The target was a PepSY domain-containing protein from Sphingomonadaceae. Its binding site combined the N-terminal stretch, the helix that follows it, and neighbouring strands and loops. The binder was a nanobody, and residues are numbered sequentially along each chain, not by an antibody scheme.

Target sequence: MINLNDASRRSALFRAIRDAGLACQNVIQAERLPDEKEGPVWRAQCEDKSYHLVIVQADGTANVVSRTR

Starting nanobody: QVQLVESGGGLVQVGGSLRLSCVVSGSILSFYDMGWYRQAPGKRREMVADIYSDGSTNYAGSVKGRFTISRDNAKKTSYLQMNNVKPEDTGVYYCRLSSLADYWGQGTQVTVSS

Predicted complex (target, then binder):
Amino acid sequence: MINLNDASRRSALFRAIRDAGLACQNVIQAERLPDEKEGPVWRAQCEDKSYHLVIVQADGTANVVSRTR
Amino acid sequence: QVQLVESGGGLVQVGGSLRLSCVVSGSILSFYDMGWYRQAPGKRREMVADIYSDGSTNYAGSVKGRFTISRDNAKKTSYLQMNNVKPEDTGVYYCRLSSLADYWGQGTQVTVSS
């Protein structure tokens, strides 16, 4: 079970989304989704209500996919 | 591939001191917490100390005042300074790193001799 404290989690998601070149002022909500083949999947909501999936890969990097919901 | 490698375990006399190190290799996302857990034979793995991304710490009551966790972000390393050790501190000590994923080391044995 991942036990990253909430502040660290939101900061990590924010950084991953921004490093992927996507607009996000702040991550206001995060939800752990079922793992995919590569690893943990997080659904992040940014302050502007945009949504992104952050998929942690086996090499420790993140793949980010934008979502409408 | 992310790996956590503990070192510094061994035999220590009651009342003595020991310092554990955990070095992270591989790529790690920004903003991660680190920690130390331990497991004695026949017992569940228990938290010993956590150090968060912002540098704040949390300790199990049984080690507060005797153990100190610290980190060196440039070296991607955490340390556990164990002072005034007791027989109850005997066990395998595991390094943990929590990012958006969770990682564990293989563990290092600490044995407190009377």
């Amino acid at each position: 079970m991942i036990n990253l404290n909430d502040a660290s989690r939101r900061s990590a998601l924010f950084r991953a989304i921004r490093d992927a070149g996507l607009a996000c002022q702040n991550v206001i909500q995060a939800e752990r989704l079922p793992d995919e083949k590569e690893g943990p999947v997080w659904r992040a909501q940014c302050e502007d209500k945009s949504y992104h999936l952050v998929i942690v890969q086996a090499d420790g990097t993140a793949n980010v996919v934008s979502r409408t919901r | 591939q992310v790996q956590l490698v503990e070192s510094g375990g061994g035999l220590v006399q009651v009342g003595g001191s020991l310092r554990l190190s955990c070095v992270v290799s591989g790529s790690i996302l920004s903003f991660y917490d680190m920690g130390w857990y331990r497991q004695a034979p026949g017992k569940r793995r228990e938290m010993v100390a956590d150090i968060y991304s912002d540098g704040s710490t949390n300790y199990a009551g049984s080690v507060k005042g005797r153990f100190t966790i610290s980190r060196d972000n440039a070296k991607k390393t955490s340390y556990l300074q164990m002072n005034n050790v007791k027989p109850e501190d005997t066990g395998v000590y595991y390094c943990r790193l929590s990012s958006l994923a969770d990682y564990w080391g293989q563990g290092t044995q600490v044995t407190v001799s009377s």

All structures and binding effects described here were computed, not measured. Each design was made from the best one so far, called the template, which at first was the starting nanobody.

The first design carried L29Y in the binder's CDR1, where leucine had rested against target T61. After this substitution, predicted affinity was much lower. The model could not place the variant reliably, so no new contacts could be trusted. Perhaps the loop, as it stood, could not seat the longer, rigid side chain.

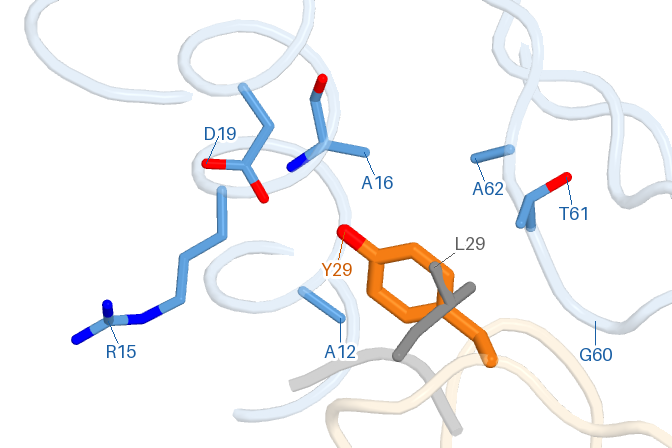
Binder L29Y is shown near target R15, A16, T61 and A62, with the old side chain gray, the new one orange and target residues blue. Each close-up shows one of several predicted models, with close polar atoms joined by dashes; only those that persist from model to model count as bonds in the text.

Next came Y32T, S99D and L100E. Binder Y32 and S99 had only grazed target L4, but L100 in CDR3 had nestled among target A12, L13, W42 and V56, its backbone hydrogen-bonded to W42. Together these substitutions severely compromised predicted affinity. No dependable binding mode emerged. Burying a carboxylate in that hydrophobic patch was a plausible cause, though it was not isolated.

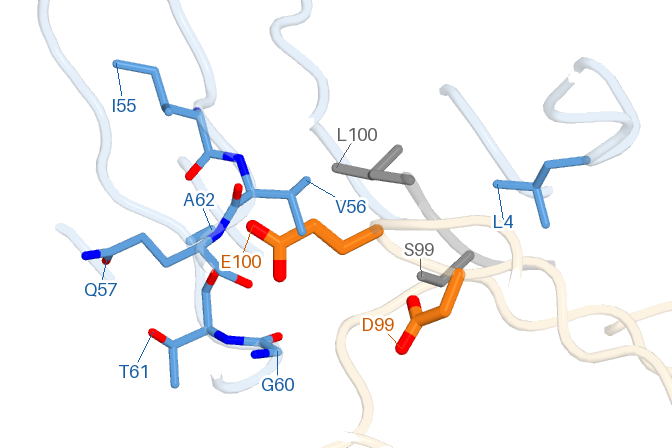
Binder L100E and S99D are overlaid on the template's pose near target L4, V56 and Q57.

S53W replaced a CDR2 serine that had lightly touched target S8. In this variant, modelled recognition of the target was far poorer. Its placement was uncertain, but a bulky indole may have needed more room than this edge of the interface offered.

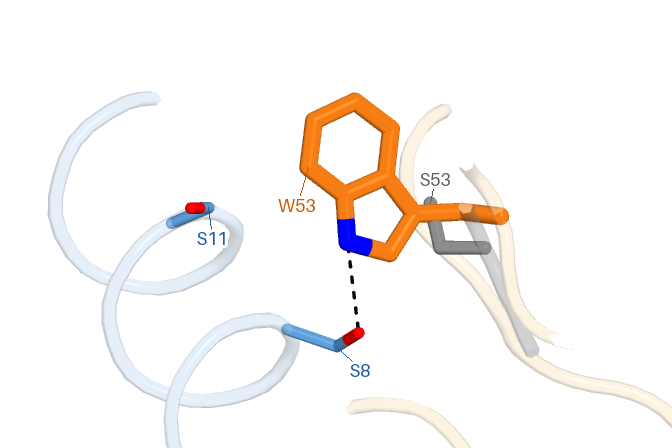
Binder S53W is shown with target S8 and S11.

Another design combined S27F, Y52W and L100Y. Binder S27 had brushed target D59 and G60, Y52 had lain against target N5, and L100 had occupied the hydrophobic patch. Predicted affinity fell steeply relative to the template, with no convincing pose. Tyrosine's flat ring and hydroxyl may have suited the patch poorly, although any of the enlargements could have been responsible.

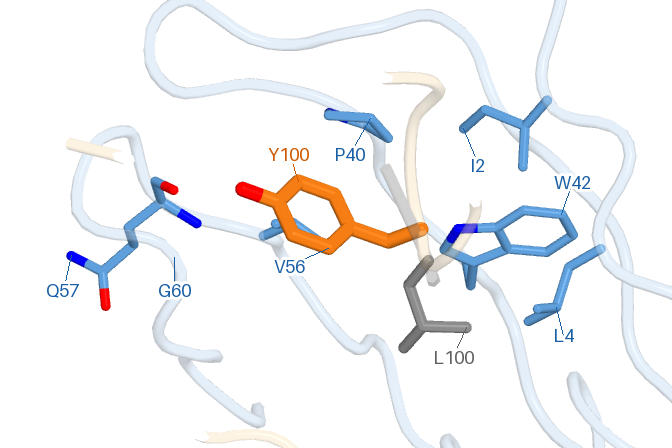
Binder L100Y is overlaid on the template's pose beside target P40, W42 and V56.

L29T, Y52S and S99N changed binder residues that had contacted target T61, N5 and, faintly, L4, respectively. The short version was likely much worse binding. The complex could not be modelled with confidence. Shrinking the leucine and tyrosine may have removed useful packing surface.

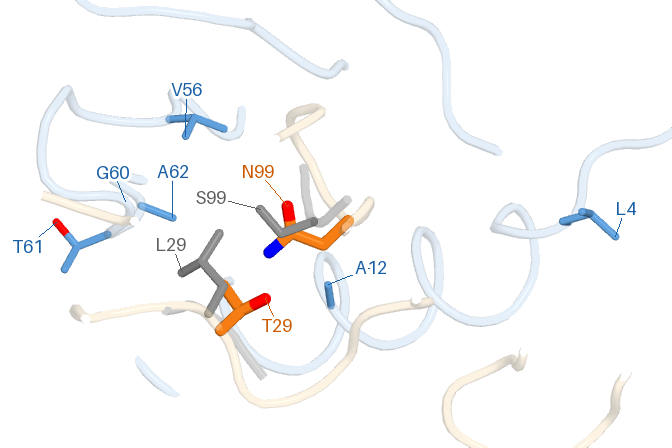
Binder L29T and S99N appear with target L4, V56 and T61.

F31D replaced a CDR1 ring that had lain along the target helix at S11, A12 and R15. After this substitution, computed affinity was far lower, and the pose was unreliable. Aspartate might seem a natural partner for target R15, but any attraction apparently failed to make up for the lost nonpolar surface.

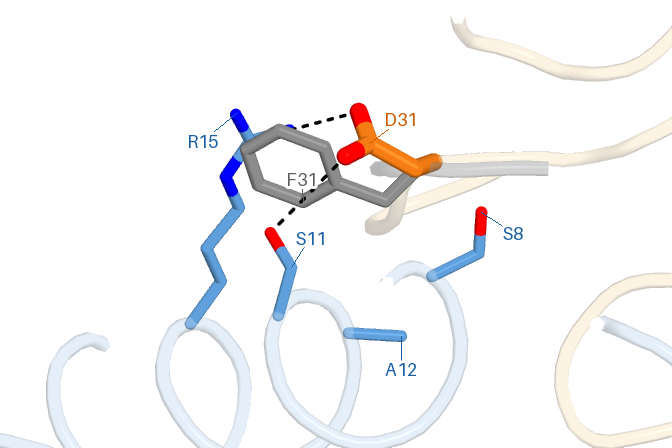
Binder F31D is shown beside target S8, S11, A12 and R15.

Y32W, S98N and A101Q came together. Binder Y32 and S98 had skimmed target L4, while A101 had sat against target P40. Introduced into the binder, they gave a greatly weakened predicted affinity and no settled pose. Every side chain grew, so crowding was possible, but no contacts were available to confirm it.

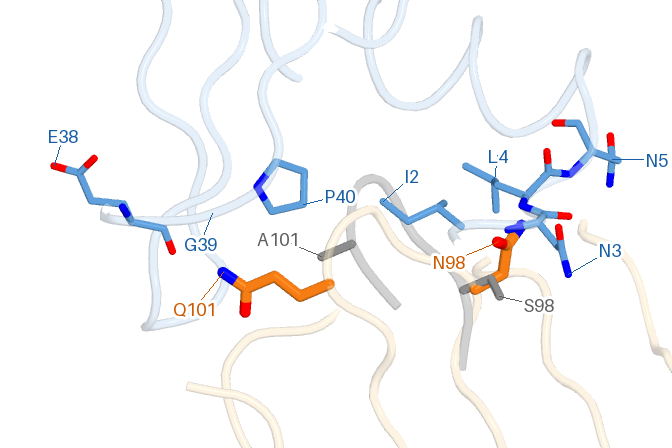
Binder S98N and A101Q are overlaid on the template's pose near target N3, L4 and P40.

The next design paired D33L with S98L. Binder D33 had packed against target L4 and hydrogen-bonded to target S8 and the N5 backbone, whereas S98 had scarcely reached L4. Predicted recognition was much poorer, and the binder's position was left in doubt. Leucine's side chain cannot form hydrogen bonds, so losing polar groups beside the target's N-terminal stretch may have mattered.

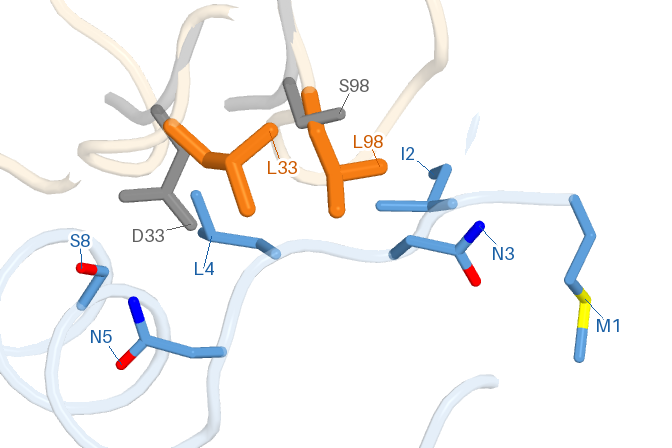
Binder D33L and S98L are overlaid on the template's pose near target L4, N5 and S8.

D102Q neutralized a CDR3 residue in marginal contact with target M1 and I2. Modelled affinity dropped sharply against the template. No trustworthy complex resulted, and the aspartate's sparse contacts did not explain so large a loss.

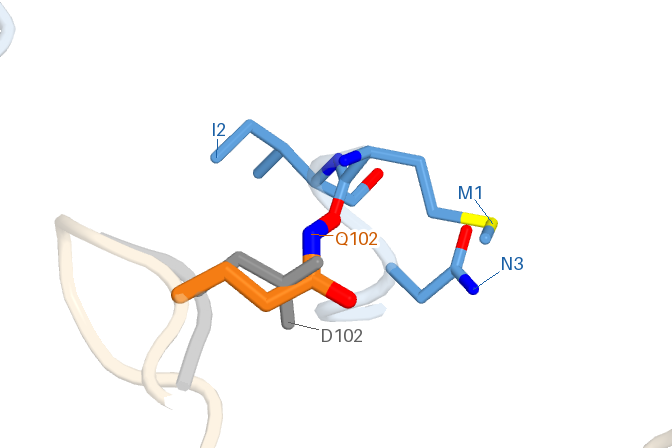
Binder D102Q is shown with target M1, I2 and N3.

F31W, Y32D and L100F altered the binder's ring on the target helix, its light contact with target L4, and its leucine beside target W42. In short, binding was likely far worse. With no reliable pose, the cause stayed open. Phenylalanine kept position 100 hydrophobic, so shape may have mattered there, but the CDR1 substitutions could equally have done the damage.

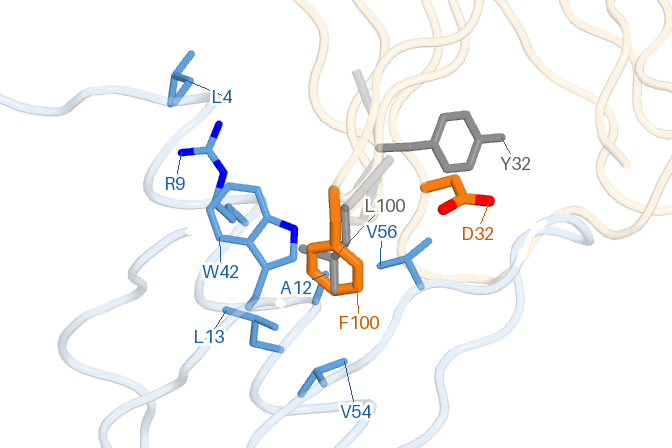
Binder L100F and Y32D appear among target L4, L13, W42 and V56.

S30G, A101L and D102E followed. Binder S30 had leaned on target R15 and A101 on target P40, with D102 just reaching target M1 and I2. Afterwards, expected affinity was much lower, and the binding mode was unresolved. Glycine may have loosened CDR1, or leucine may have overfilled the space beside P40.

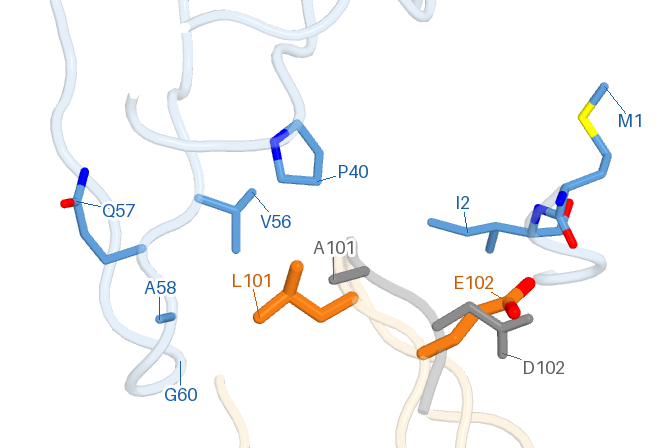
Binder A101L and D102E are shown near target M1, I2, P40 and A58.

S27N changed the CDR1 serine at the fringe of target D59 and G60. Introduced into the binder, it improved predicted affinity, and this design became the template. The asparagine still only brushed those residues, but also reached target T61. Its longer polar side chain may have fitted this turn better, though such light contacts explained little.

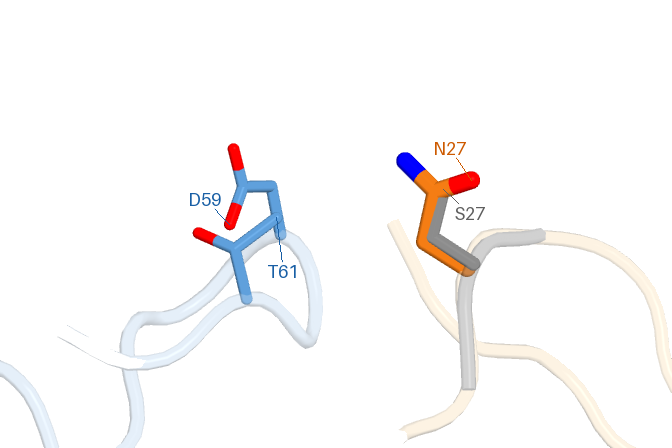
Binder S27N is shown beside target D59 and T61.

L29Y was then made with N27 in place, in a template whose L29 rested on target T61 and A62. Modelled recognition was far poorer. The variant had no credible placement, suggesting that asparagine at 27 was not enough to let the loop accommodate tyrosine.

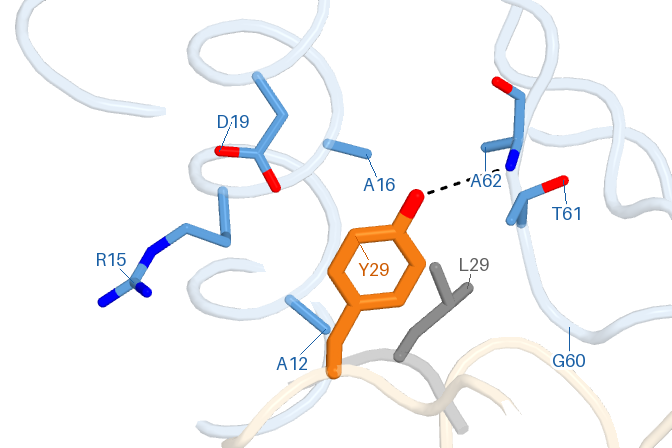
Binder L29Y appears with target R15, A16, T61 and A62.

D33Y replaced a binder aspartate that, in this template, only grazed target N5 and S8. Predicted affinity fell a long way, and the pose was uncertain. Since the aspartate's contacts were already slight, the ring's bulk or the loss of charge seemed likelier causes than broken hydrogen bonds to the target.

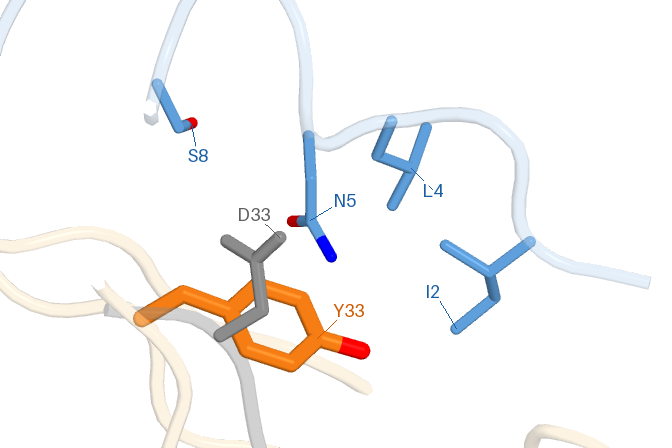
Binder D33Y is shown with target I2, L4, N5 and S8.

N27H, L29Y and S30P were combined in CDR1. Binder N27 had skimmed target D59, G60 and T61, L29 had lain on T61 and A62, and S30 had met R15. The verdict was likely better binding, and all three substitutions entered the template.

Binder H27 packed against target G60 and T61, hydrogen-bonded to the G60 backbone, and made a backbone-to-backbone hydrogen bond with D59. Binder Y29 spanned from target R15 and A16 on the helix to T61 and A62 on the strand, hydrogen-bonding to the A62 backbone. Binder P30 kept the R15 contact, while F31 traded target A12 for S8. Because L29Y alone had twice been strongly disfavored, its fit apparently depended on its neighbours. Proline may have restrained the loop, or histidine may have anchored it, but no design separated their contributions.

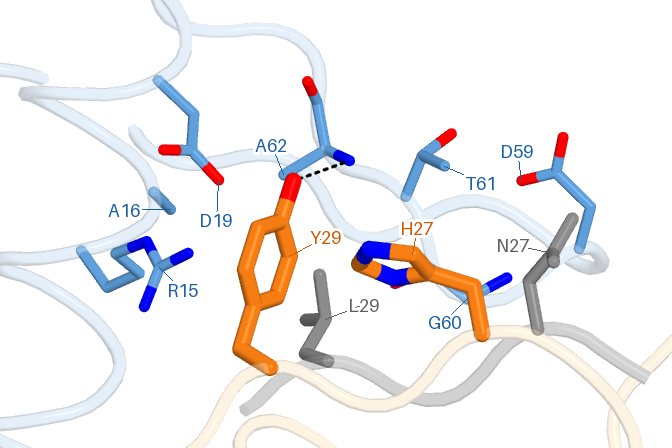
Binder L29Y and N27H are shown with target R15, A16, D59, G60, T61 and A62.

S53T was paired with D102V. Binder S53 lightly touched target S8, and in this template D102 formed a salt bridge with target R9. After these substitutions, predicted affinity was higher, and both were kept. T53 still just brushed target S8, while V102 gave up the salt bridge and only grazed target N3. These contacts did not explain the gain, although exposed salt bridges often contribute little because their charges are already well solvated.

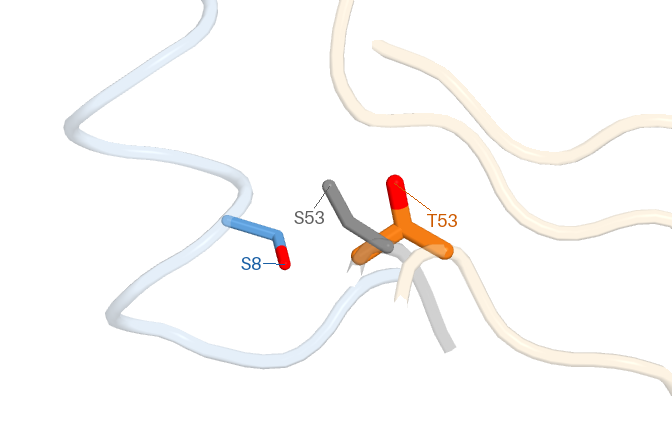
Binder S53T is shown next to target S8.

That design was the best overall, with predicted binding far better than the start and a confidently modelled interface. Relative to the starting nanobody, it carried S27H, L29Y, S30P, S53T and D102V.

Final nanobody: QVQLVESGGGLVQVGGSLRLSCVVSGHIYPFYDMGWYRQAPGKRREMVADIYTDGSTNYAGSVKGRFTISRDNAKKTSYLQMNNVKPEDTGVYYCRLSSLAVYWGQGTQVTVSS

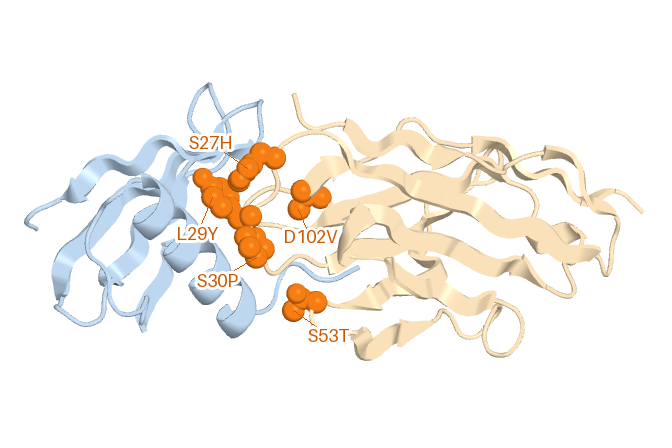
The whole final complex is shown with the target pale blue, the binder pale orange and side chains that differ from the start as orange spheres.

The predictions favored a binder anchored by CDR3 and CDR1. In CDR3, that meant leucine at 100 against target A12, L13, W42 and V56, and a small alanine at 101 against P40. Every design replacing either did much worse, although always alongside other substitutions. In CDR1, it meant H27, Y29 and P30 as a set, supplying ring packing and hydrogen bonds to the target backbone, with phenylalanine at 31 on the helix. Around these anchors, binder Q1 and V2 met target A58, binder D50 and R96 packed against target M1, and binder S98 hydrogen-bonded to the target's L4 backbone.

The predictions also favored keeping aspartate at binder position 33 and a small side chain at 53, and they accepted valine at 102 in the final context. They argued against acidic residues at 31 or 100, bulky rings at 33 or 53, glutamine at 102 in the starting context, and tyrosine at 29 without the accompanying changes to its loop.